Q: What is the starting design, and how does it sit on its target?

A: The target is a glyoxalase/bleomycin resistance protein/dioxygenase superfamily protein from Pseudomonadota, possibly just one domain of it. The binder is an antibody Fv with a heavy chain (HC) and a light chain (LC), each numbered sequentially. Every structure and outcome here is computed, and none is measured.

Target: MAETTGLNHLGLAVRDLAQTTAFFTDALGFDEIGRDETYPRTTVTDGTVRLTLWQTDAGAAAFDRRANIGLHHLALTVPSEAALMAIAQKLSATPGVRIAFMPEPMGAGPRKHMMLHEPGGIRIELVWPGA

Starting design: VH: EVQLVESGGGLIQPGGSLRLSCAASGLTFSKYAISWVRQAPGKGLEWVSVIRRAGKTFYADSVKGRFTISRDNSKNTLYLQMNSLRAEDTAVYYCARLLSGDSSWGQGTLVTVSS VL: DIQMTQSPSSLSASVGDRVTITCQASQDIYKYLNWYQQKPGKAPKLLIYDISKLKTGVPSRFSGSGSGTDFTFTISSLQPEDIATYYCQQIDVNQTTFGQGTRLEIK

Predicted complex (target, then binder):
Amino acid sequence: MAETTGLNHLGLAVRDLAQTTAFFTDALGFDEIGRDETYPRTTVTDGTVRLTLWQTDAGAAAFDRRANIGLHHLALTVPSEAALMAIAQKLSATPGVRIAFMPEPMGAGPRKHMMLHEPGGIRIELVWPGA
Amino acid sequence: EVQLVESGGGLIQPGGSLRLSCAASGLTFSKYAISWVRQAPGKGLEWVSVIRRAGKTFYADSVKGRFTISRDNSKNTLYLQMNSLRAEDTAVYYCARLLSGDSSWGQGTLVTVSS
Amino acid sequence: DIQMTQSPSSLSASVGDRVTITCQASQDIYKYLNWYQQKPGKAPKLLIYDISKLKTGVPSRFSGSGSGTDFTFTISSLQPEDIATYYCQQIDVNQTTFGQGTRLEIK
Repeated sequence: MAETTGLNHLGLAVRDLAQTTAFFTDALGFDEIGRDETYPRTTVTDGTVRLTLWQTDAGAAAFDRRANIGLHHLALTVPSEAALMAIAQKLSATPGVRIAFMPEPMGAGPRKHMMLHEPGGIRIELVWPGA
Repeated sequence: EVQLVESGGGLIQPGGSLRLSCAASGLTFSKYAISWVRQAPGKGLEWVSVIRRAGKTFYADSVKGRFTISRDNSKNTLYLQMNSLRAEDTAVYYCARLLSGDSSWGQGTLVTVSS
Repeated sequence: DIQMTQSPSSLSASVGDRVTITCQASQDIYKYLNWYQQKPGKAPKLLIYDISKLKTGVPSRFSGSGSGTDFTFTISSLQPEDIATYYCQQIDVNQTTFGQGTRLEIK
């Protein structure tokens, strides 16, 4: 039996705290629930997943899933196929978002997913796990 | 500067209804969960309700089924519809944005429920 | 639902005294525990967030500590302007819970 029972939160180092916070709040509908004045951080949640977003020092290297050890991507669950299709359309029109691929089947099952990079470059997957 | 201004308080009889408003400025209102918190005269703070940015709502057990929180993002306004009012609902009602690390509160509006 | 039990309910102390107020959660809470000061006729003011972090502009005589379910708020050297009621608060996106409050007076 595993010694842990789930993800408590995930900390992300971000180049532009305001920009990435706005992506989660404005594009994905997260709520901001906390902030730190001295080591700039915001905390955002969709009610299930808690993310802490931490401002990097000036000159930090760009996100690069192939060259930098760390995060390859973050996957978030969406509640329905209709929600996935709606957010894909919204994200296609969101400045600074780069769509890697639009919603498509995930393997042989009923699941569907899509992949994007948020304006700060972090790679995010949205998954509908099927009915 | 974030400003939250409550209005709509007053004297009402038990069983009556009242609607509170909270006008917000100095923030992008649609980005935040906003709460109502009340304080009976001489008593402590009691959280009443919250509405998340996407519209999901939560209530304290003491008001569930009687109070309805809502928001109009186009008007930067939060509402609390209070029905079936009771004497124990007498309190100053605050509108608040409650973050860990930052909070913004209005000055409150008094609701008195009395015969 | 999480309950916050705060003690004492009232407290008298002299200027210069160390004052300690405690707060106990009914279940383990992460670190989103705050302390507020409320003066008569005013809205609450956030002093301490995330258990132990001072809000900008709050004097260093105020401090917070604790973990799990047991939390402590301390004024290291009480000043006359510290007369107020103090509340602990647990924050979650779906609900918030306040302690009952501690009314602090100067002898």

Residues labelled HC or LC are the antibody's, and all others are the target's. The HC loops lie along the strand from Asp31 to Asp36 and reach the helix carrying Thr25 and Asp26. The LC covers the end of that strand and nearby Arg41, Thr43, Thr45 and Arg50.

Q: What happens with HC R52T + LC K55R?

A: HC Arg52, in CDR-H2, forms a salt bridge with Asp31 and a hydrogen bond to the Asp46 backbone. LC Lys55 pairs with Glu37. The modelled interaction gets weaker than in the starting design, which stays. No reliable pose emerges. Threonine is short and uncharged, so losing the pairing with Asp31 is a plausible cause, though either mutation could be responsible.

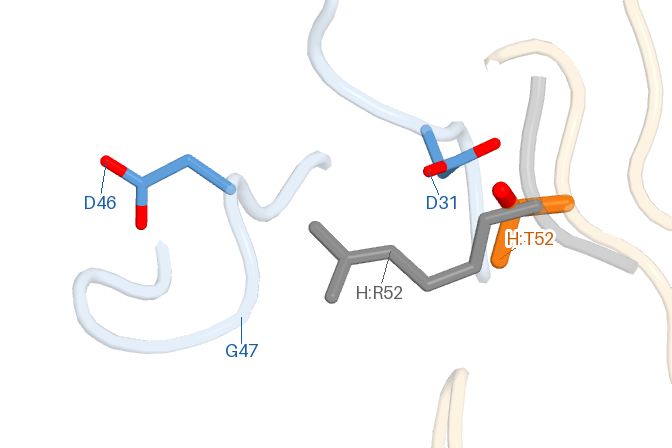
HC R52T beside target Asp31, Asp46 and Gly47, with the old side chain gray, the new one orange and target residues blue. The close-ups each come from a single predicted structure, whose polar contacts are dashed; the discussion ignores those that don't recur across predictions.

Q: And HC K31H + LC Y49T?

A: HC Lys31, in CDR-H1, makes a salt bridge with Asp26, while framework residue LC Tyr49 rests against Asp36 and hydrogen-bonds to it. This variant also gives a weaker modelled interaction and is dropped. Its placement is uncertain, but a mostly neutral histidine and a short threonine may each serve these aspartates less well.

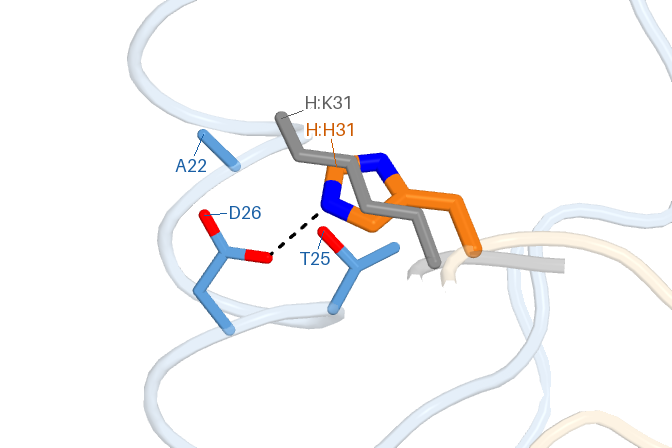
HC K31H with target Ala22, Thr25 and Asp26.

Q: What does HC L99I do?

A: HC Leu99, in CDR-H3, lies against Glu32, Ile33 and Arg35. The modelled interaction gets stronger, making this the best design so far. HC Ile99 touches Glu32, Gly34 and Arg35, and HC Tyr32 loses a hydrogen bond to Arg35. Isoleucine branches closer to the backbone, which may fit better over the strand at Gly34, where there is no side chain.

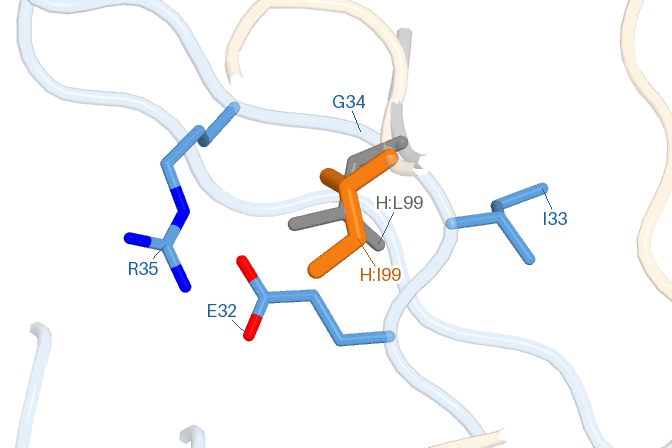
HC L99I with target Glu32, Ile33, Gly34 and Arg35.

Q: How does HC R53G + HC G101V fare?

A: HC Arg53, in CDR-H2, bridges to Asp26, hydrogen-bonds to the Thr25 backbone and bonds to Asp31 through its own backbone. HC Gly101 only grazes Arg35. The modelled interaction becomes far weaker, so both mutations are discarded. There is no dependable pose to inspect. Glycine presumably gives up the grip on the helix, and valine may also crowd CDR-H3.

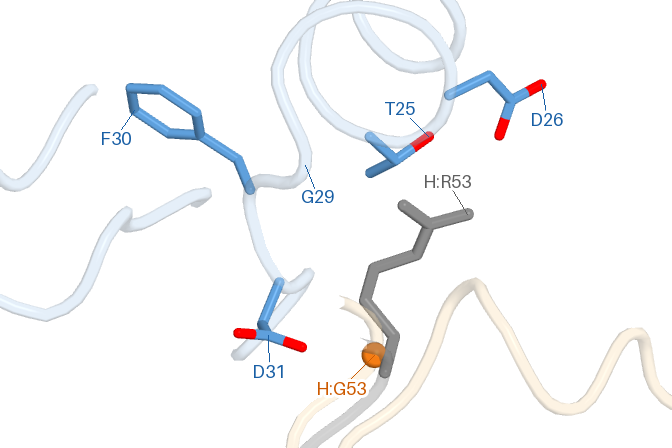
HC R53G with target Thr25, Asp26, Gly29, Phe30 and Asp31.

Q: What about LC D50I?

A: LC Asp50, in CDR-L2, forms a salt bridge with Arg41. Replacing it weakens the modelled interaction, and the aspartate stays. The complex has no clear arrangement. In this design LC Lys31 also lies near Arg41, so removing the acid may leave two positive charges without a counterweight.

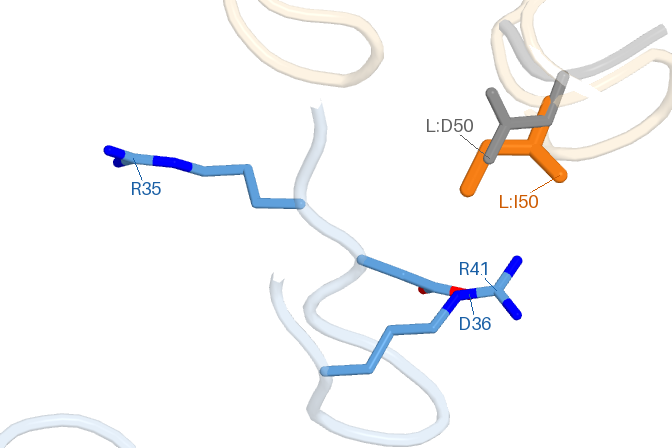
LC D50I with target Arg35, Asp36 and Arg41.

Q: What comes of HC R52K + LC K31I?

A: HC Arg52 contacts Asp31 and the Asp46 backbone, and LC Lys31, in CDR-L1, sits close to the like-charged Arg41. The modelled interaction gets stronger, and both mutations are carried forward. HC Lys52 still lies against Asp31, while LC Ile31 just brushes Arg41. LC Asp92 gains a salt bridge with Arg50, and LC Val93 trades Asp31 and Ile33 for Gly47 and Arg50. Relieving repulsion at Arg41 while keeping a positive charge by Asp31 may explain the gain, but neither mutation is tested alone.

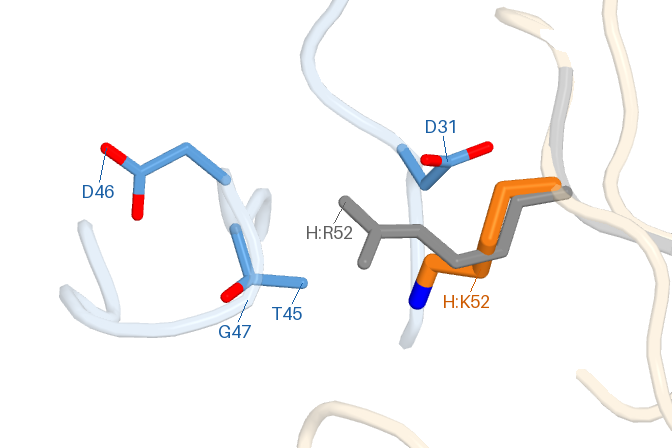
HC R52K with target Asp31, Thr45, Asp46 and Gly47.

Q: And HC D102Y + LC Y49V?

A: HC Asp102, in CDR-H3, now makes a salt bridge with Arg35, and LC Tyr49 lightly touches Arg35 and Asp36. The result is a much weaker modelled interaction, so neither is kept. With no trustworthy pose, the cause is open. A neutral ring may suit Arg35 poorly, or valine may remove support that the tyrosine gives the neighbouring loops.

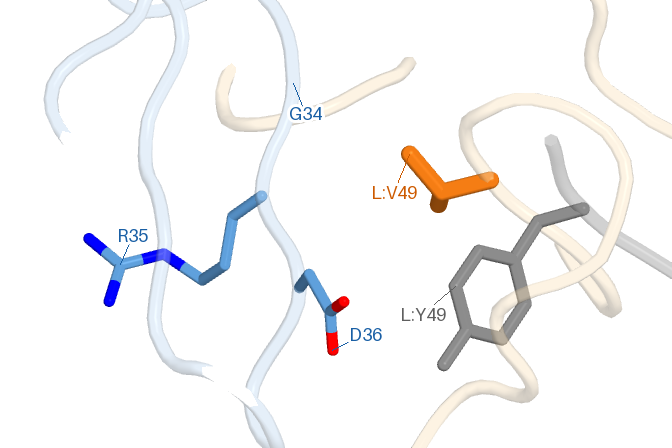
LC Y49V with target Gly34, Arg35 and Asp36.

Q: What happens with LC D50I + LC Q95R?

A: LC Asp50 still pairs with Arg41, and LC Gln95, in CDR-L3, has no consistent target contact. The modelled interaction strengthens, and this becomes the best design so far. LC Ile50 settles against Asp36, LC Tyr32 gains Gly34, and LC Lys53 hydrogen-bonds to Thr38. LC Arg95 makes no lasting contact.

LC D50I was unfavorable earlier, so context matters. With LC Lys31 gone, the acid may no longer be needed to balance charge, although an indirect effect of LC Arg95 is also possible.

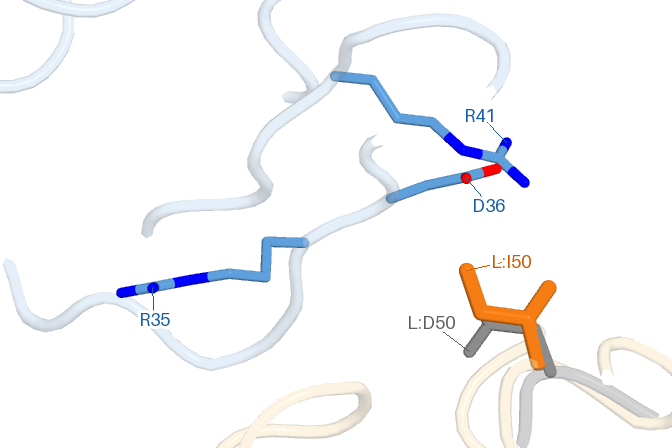
LC D50I with target Arg35, Asp36 and Arg41.

Q: How about HC Y32F + LC Y30H?

A: HC Tyr32, in CDR-H1, skims Asp31, Glu32 and Arg35. LC Tyr30, in CDR-L1, leans on His9 and Arg50 and hydrogen-bonds to Thr52. The modelled interaction gets weaker, and both tyrosines stay. HC Phe32 has no regular contact, and LC His30 keeps only His9. Each mutation removes a hydroxyl and shortens the side chain's reach, so either could contribute.

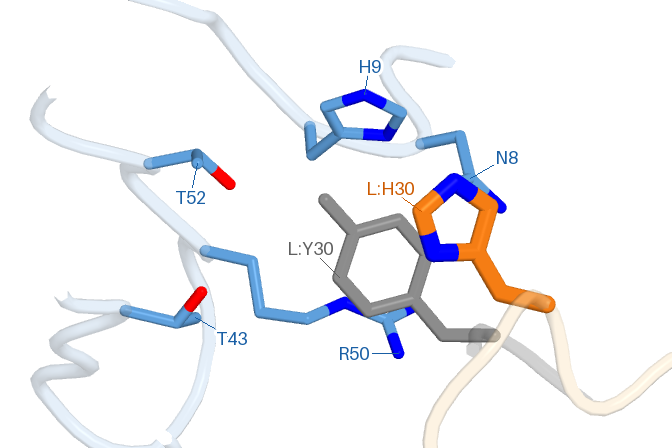
LC Y30H with target Asn8, His9, Thr43, Arg50 and Thr52.

Q: What does HC Y32S do?

A: This replaces the same lightly touching tyrosine, now with no other mutation. A weaker modelled interaction follows, and the variant is set aside. HC Ser32 makes no stable contact, HC Lys52 loses a salt bridge it had formed with Asp31, and HC Asp102 no longer rests against Arg35. The full tyrosine may help position its neighbours despite touching little itself.

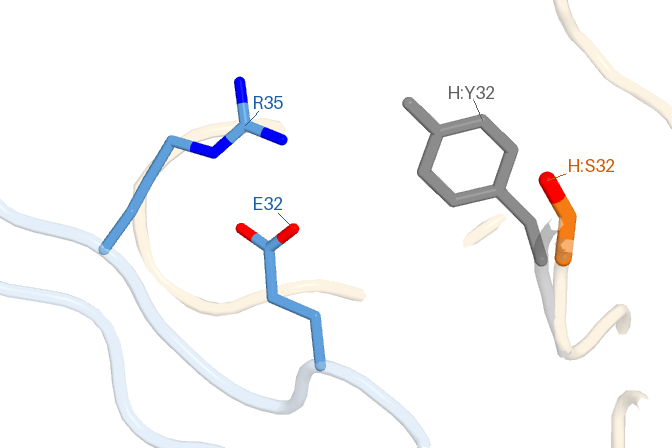
HC Y32S with target Glu32 and Arg35.

Q: And LC Y32F + LC I50L?

A: LC Tyr32, in CDR-L1, covers Gly34 and Thr43 and hydrogen-bonds to the latter, while LC Ile50 touches Asp36. The modelled interaction is essentially unchanged, so the best design so far stands. LC Phe32 loses the hydrogen bond but covers Ile33, Gly34 and Thr43, and LC Leu50 still meets Asp36. Nonpolar surface seems to matter more here than the hydroxyl or the exact branching.

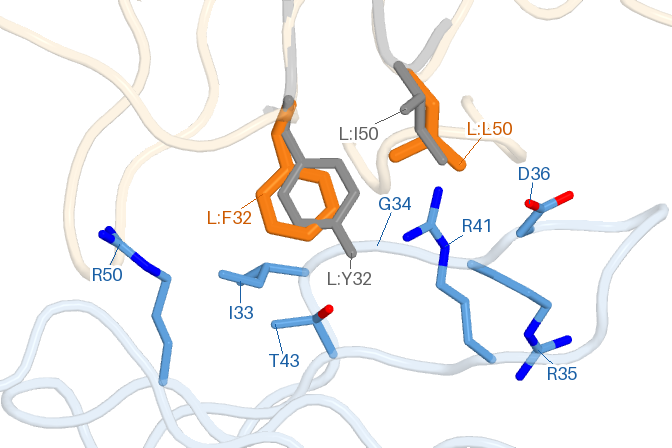
LC Y32F + LC I50L with target Ile33, Gly34, Arg35, Asp36, Arg41, Thr43 and Arg50.

Q: What about HC F29L?

A: HC Phe29, in CDR-H1, has no persistent contact with the target. The modelled interaction gets stronger, and the mutation is kept. HC Leu29 has no such contact either, but the HC Ala33 backbone gains a hydrogen bond to Asp31, HC Arg53 presses against Asp26, and LC Ile91 reaches Ile33. The effect is probably indirect, with a smaller side chain letting the loop settle differently.

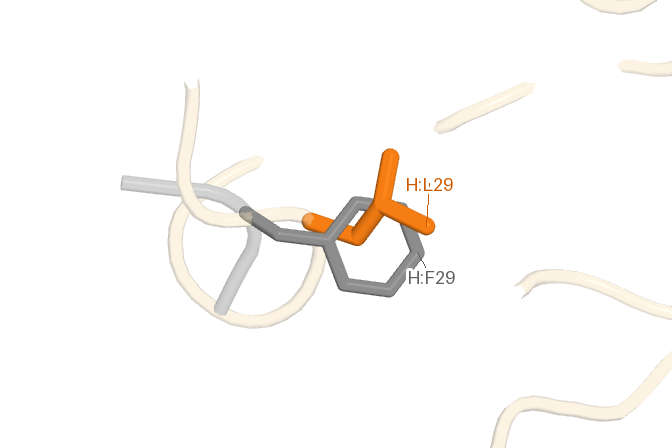
HC F29L, with no target residue close enough to be drawn.

Q: How does LC D92G fare?

A: LC Asp92, in CDR-L3, forms a salt bridge with Arg50. The modelled interaction stays about the same, and the mutation is not adopted. LC Gly92 only grazes Ile33, and the bond from HC Ala33 to Asp31 disappears. The salt bridge apparently adds little, perhaps because pairing the charges barely repays their loss of water.

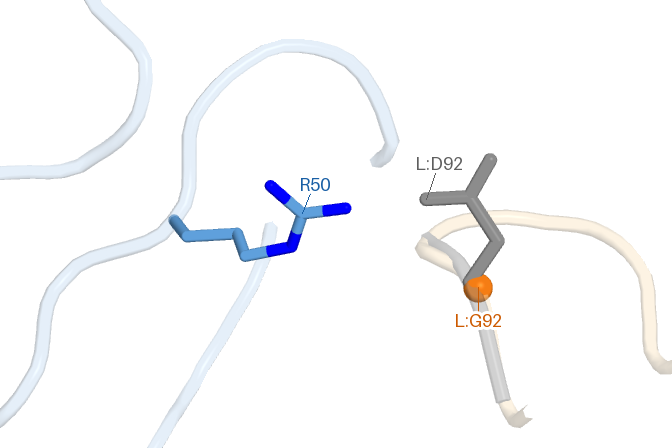
LC D92G with target Arg50.

Q: And HC D102R + LC D92G?

A: HC Asp102 pairs with Arg35, and LC Asp92 with Arg50. Again the modelled interaction holds about level, and neither mutation is retained. LC Gly92 brushes Ile33. HC Arg102 lies against the like-charged Arg35 but forms a salt bridge with Glu32. Since LC D92G alone changes little, the charge reversal seems tolerated, probably because the target offers a partner of either sign.

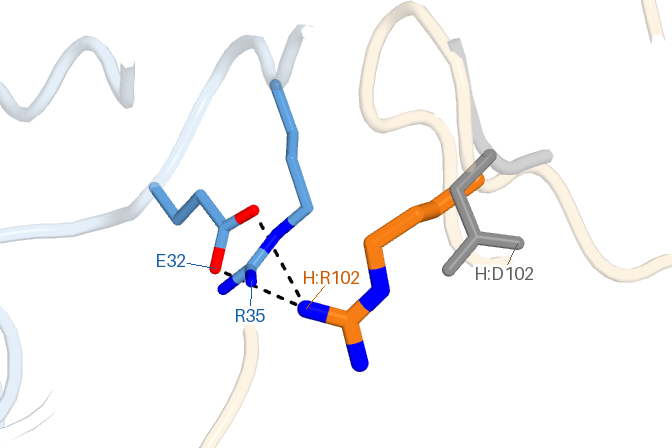
HC D102R with target Glu32 and Arg35.

Q: What happens with HC A33R + HC I99Y?

A: HC Ala33, in CDR-H1, bonds to Asp31 through its backbone, and HC Ile99 covers Glu32, Ile33 and Gly34. The modelled interaction gets weaker, so both are dropped. HC Arg33 touches Asp31 and Ile33 but lacks the backbone bond. HC Tyr99 lies along Glu32 to Arg35 and hydrogen-bonds to both of those residues, while HC Asp102 loses its hold on Arg35. The larger side chains may displace better contacts than they add.

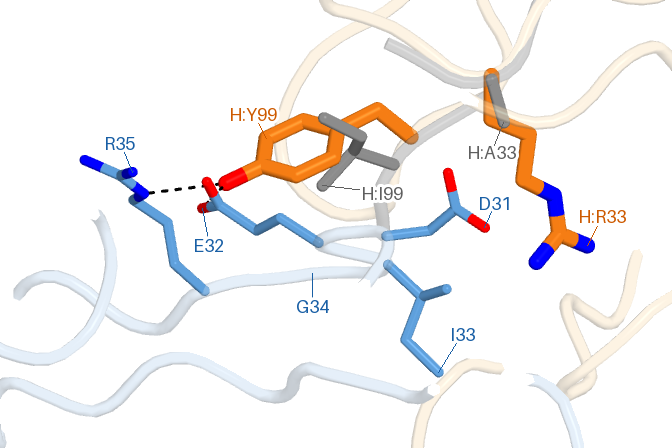
HC A33R + HC I99Y with target Asp31, Glu32, Ile33, Gly34 and Arg35.

Q: Which design is best overall?

A: The one combining HC F29L + R52K + L99I with LC K31I + D50I + Q95R. Its modelled interaction is far stronger than at the start, and its interface is predicted with confidence.

Final design: VH: EVQLVESGGGLIQPGGSLRLSCAASGLTLSKYAISWVRQAPGKGLEWVSVIKRAGKTFYADSVKGRFTISRDNSKNTLYLQMNSLRAEDTAVYYCARLISGDSSWGQGTLVTVSS VL: DIQMTQSPSSLSASVGDRVTITCQASQDIYIYLNWYQQKPGKAPKLLIYIISKLKTGVPSRFSGSGSGTDFTFTISSLQPEDIATYYCQQIDVNRTTFGQGTRLEIK

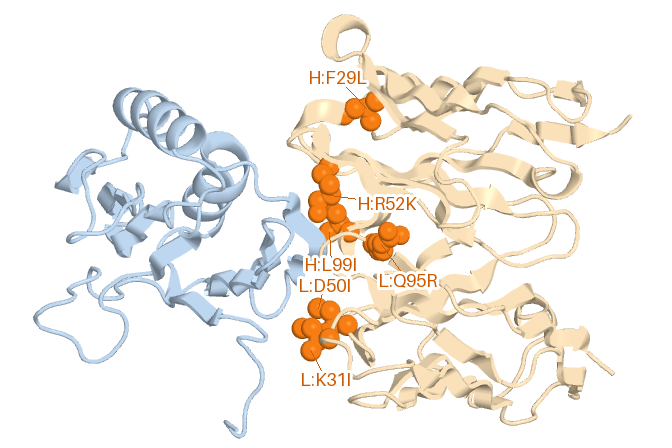
The whole final complex, with the target pale blue, the binder pale orange and side chains that differ from the start as orange spheres.

Q: What does this target want from a binder?

A: The predictions favor a close fit along the strand from Asp31 to Asp36, with compact HC Ile99 over Gly34 and the HC Ser100 backbone bonded to Ile33 and Arg35. They favor positive side chains facing the acids: HC Arg53 at Asp26, HC Lys52 at Asp31 and LC Lys53 at Asp36. HC 102 accepts aspartate or arginine near Arg35 and Glu32.

They also favor an aromatic ring at LC 32, tyrosines at HC 32 and LC 30, and leucine at HC 29. Nonpolar residues suit LC 31 and LC 50 together, at least alongside LC Arg95, while the salt bridge to Arg50 looks dispensable.

The predictions argue against shrinking HC Tyr32 and against removing LC Asp50 while LC Lys31 remains. Paired mutations also warn, less conclusively, against stripping the charge from HC 52 or HC 53, shortening LC Tyr49, and adding bulk at HC 33 and HC 99.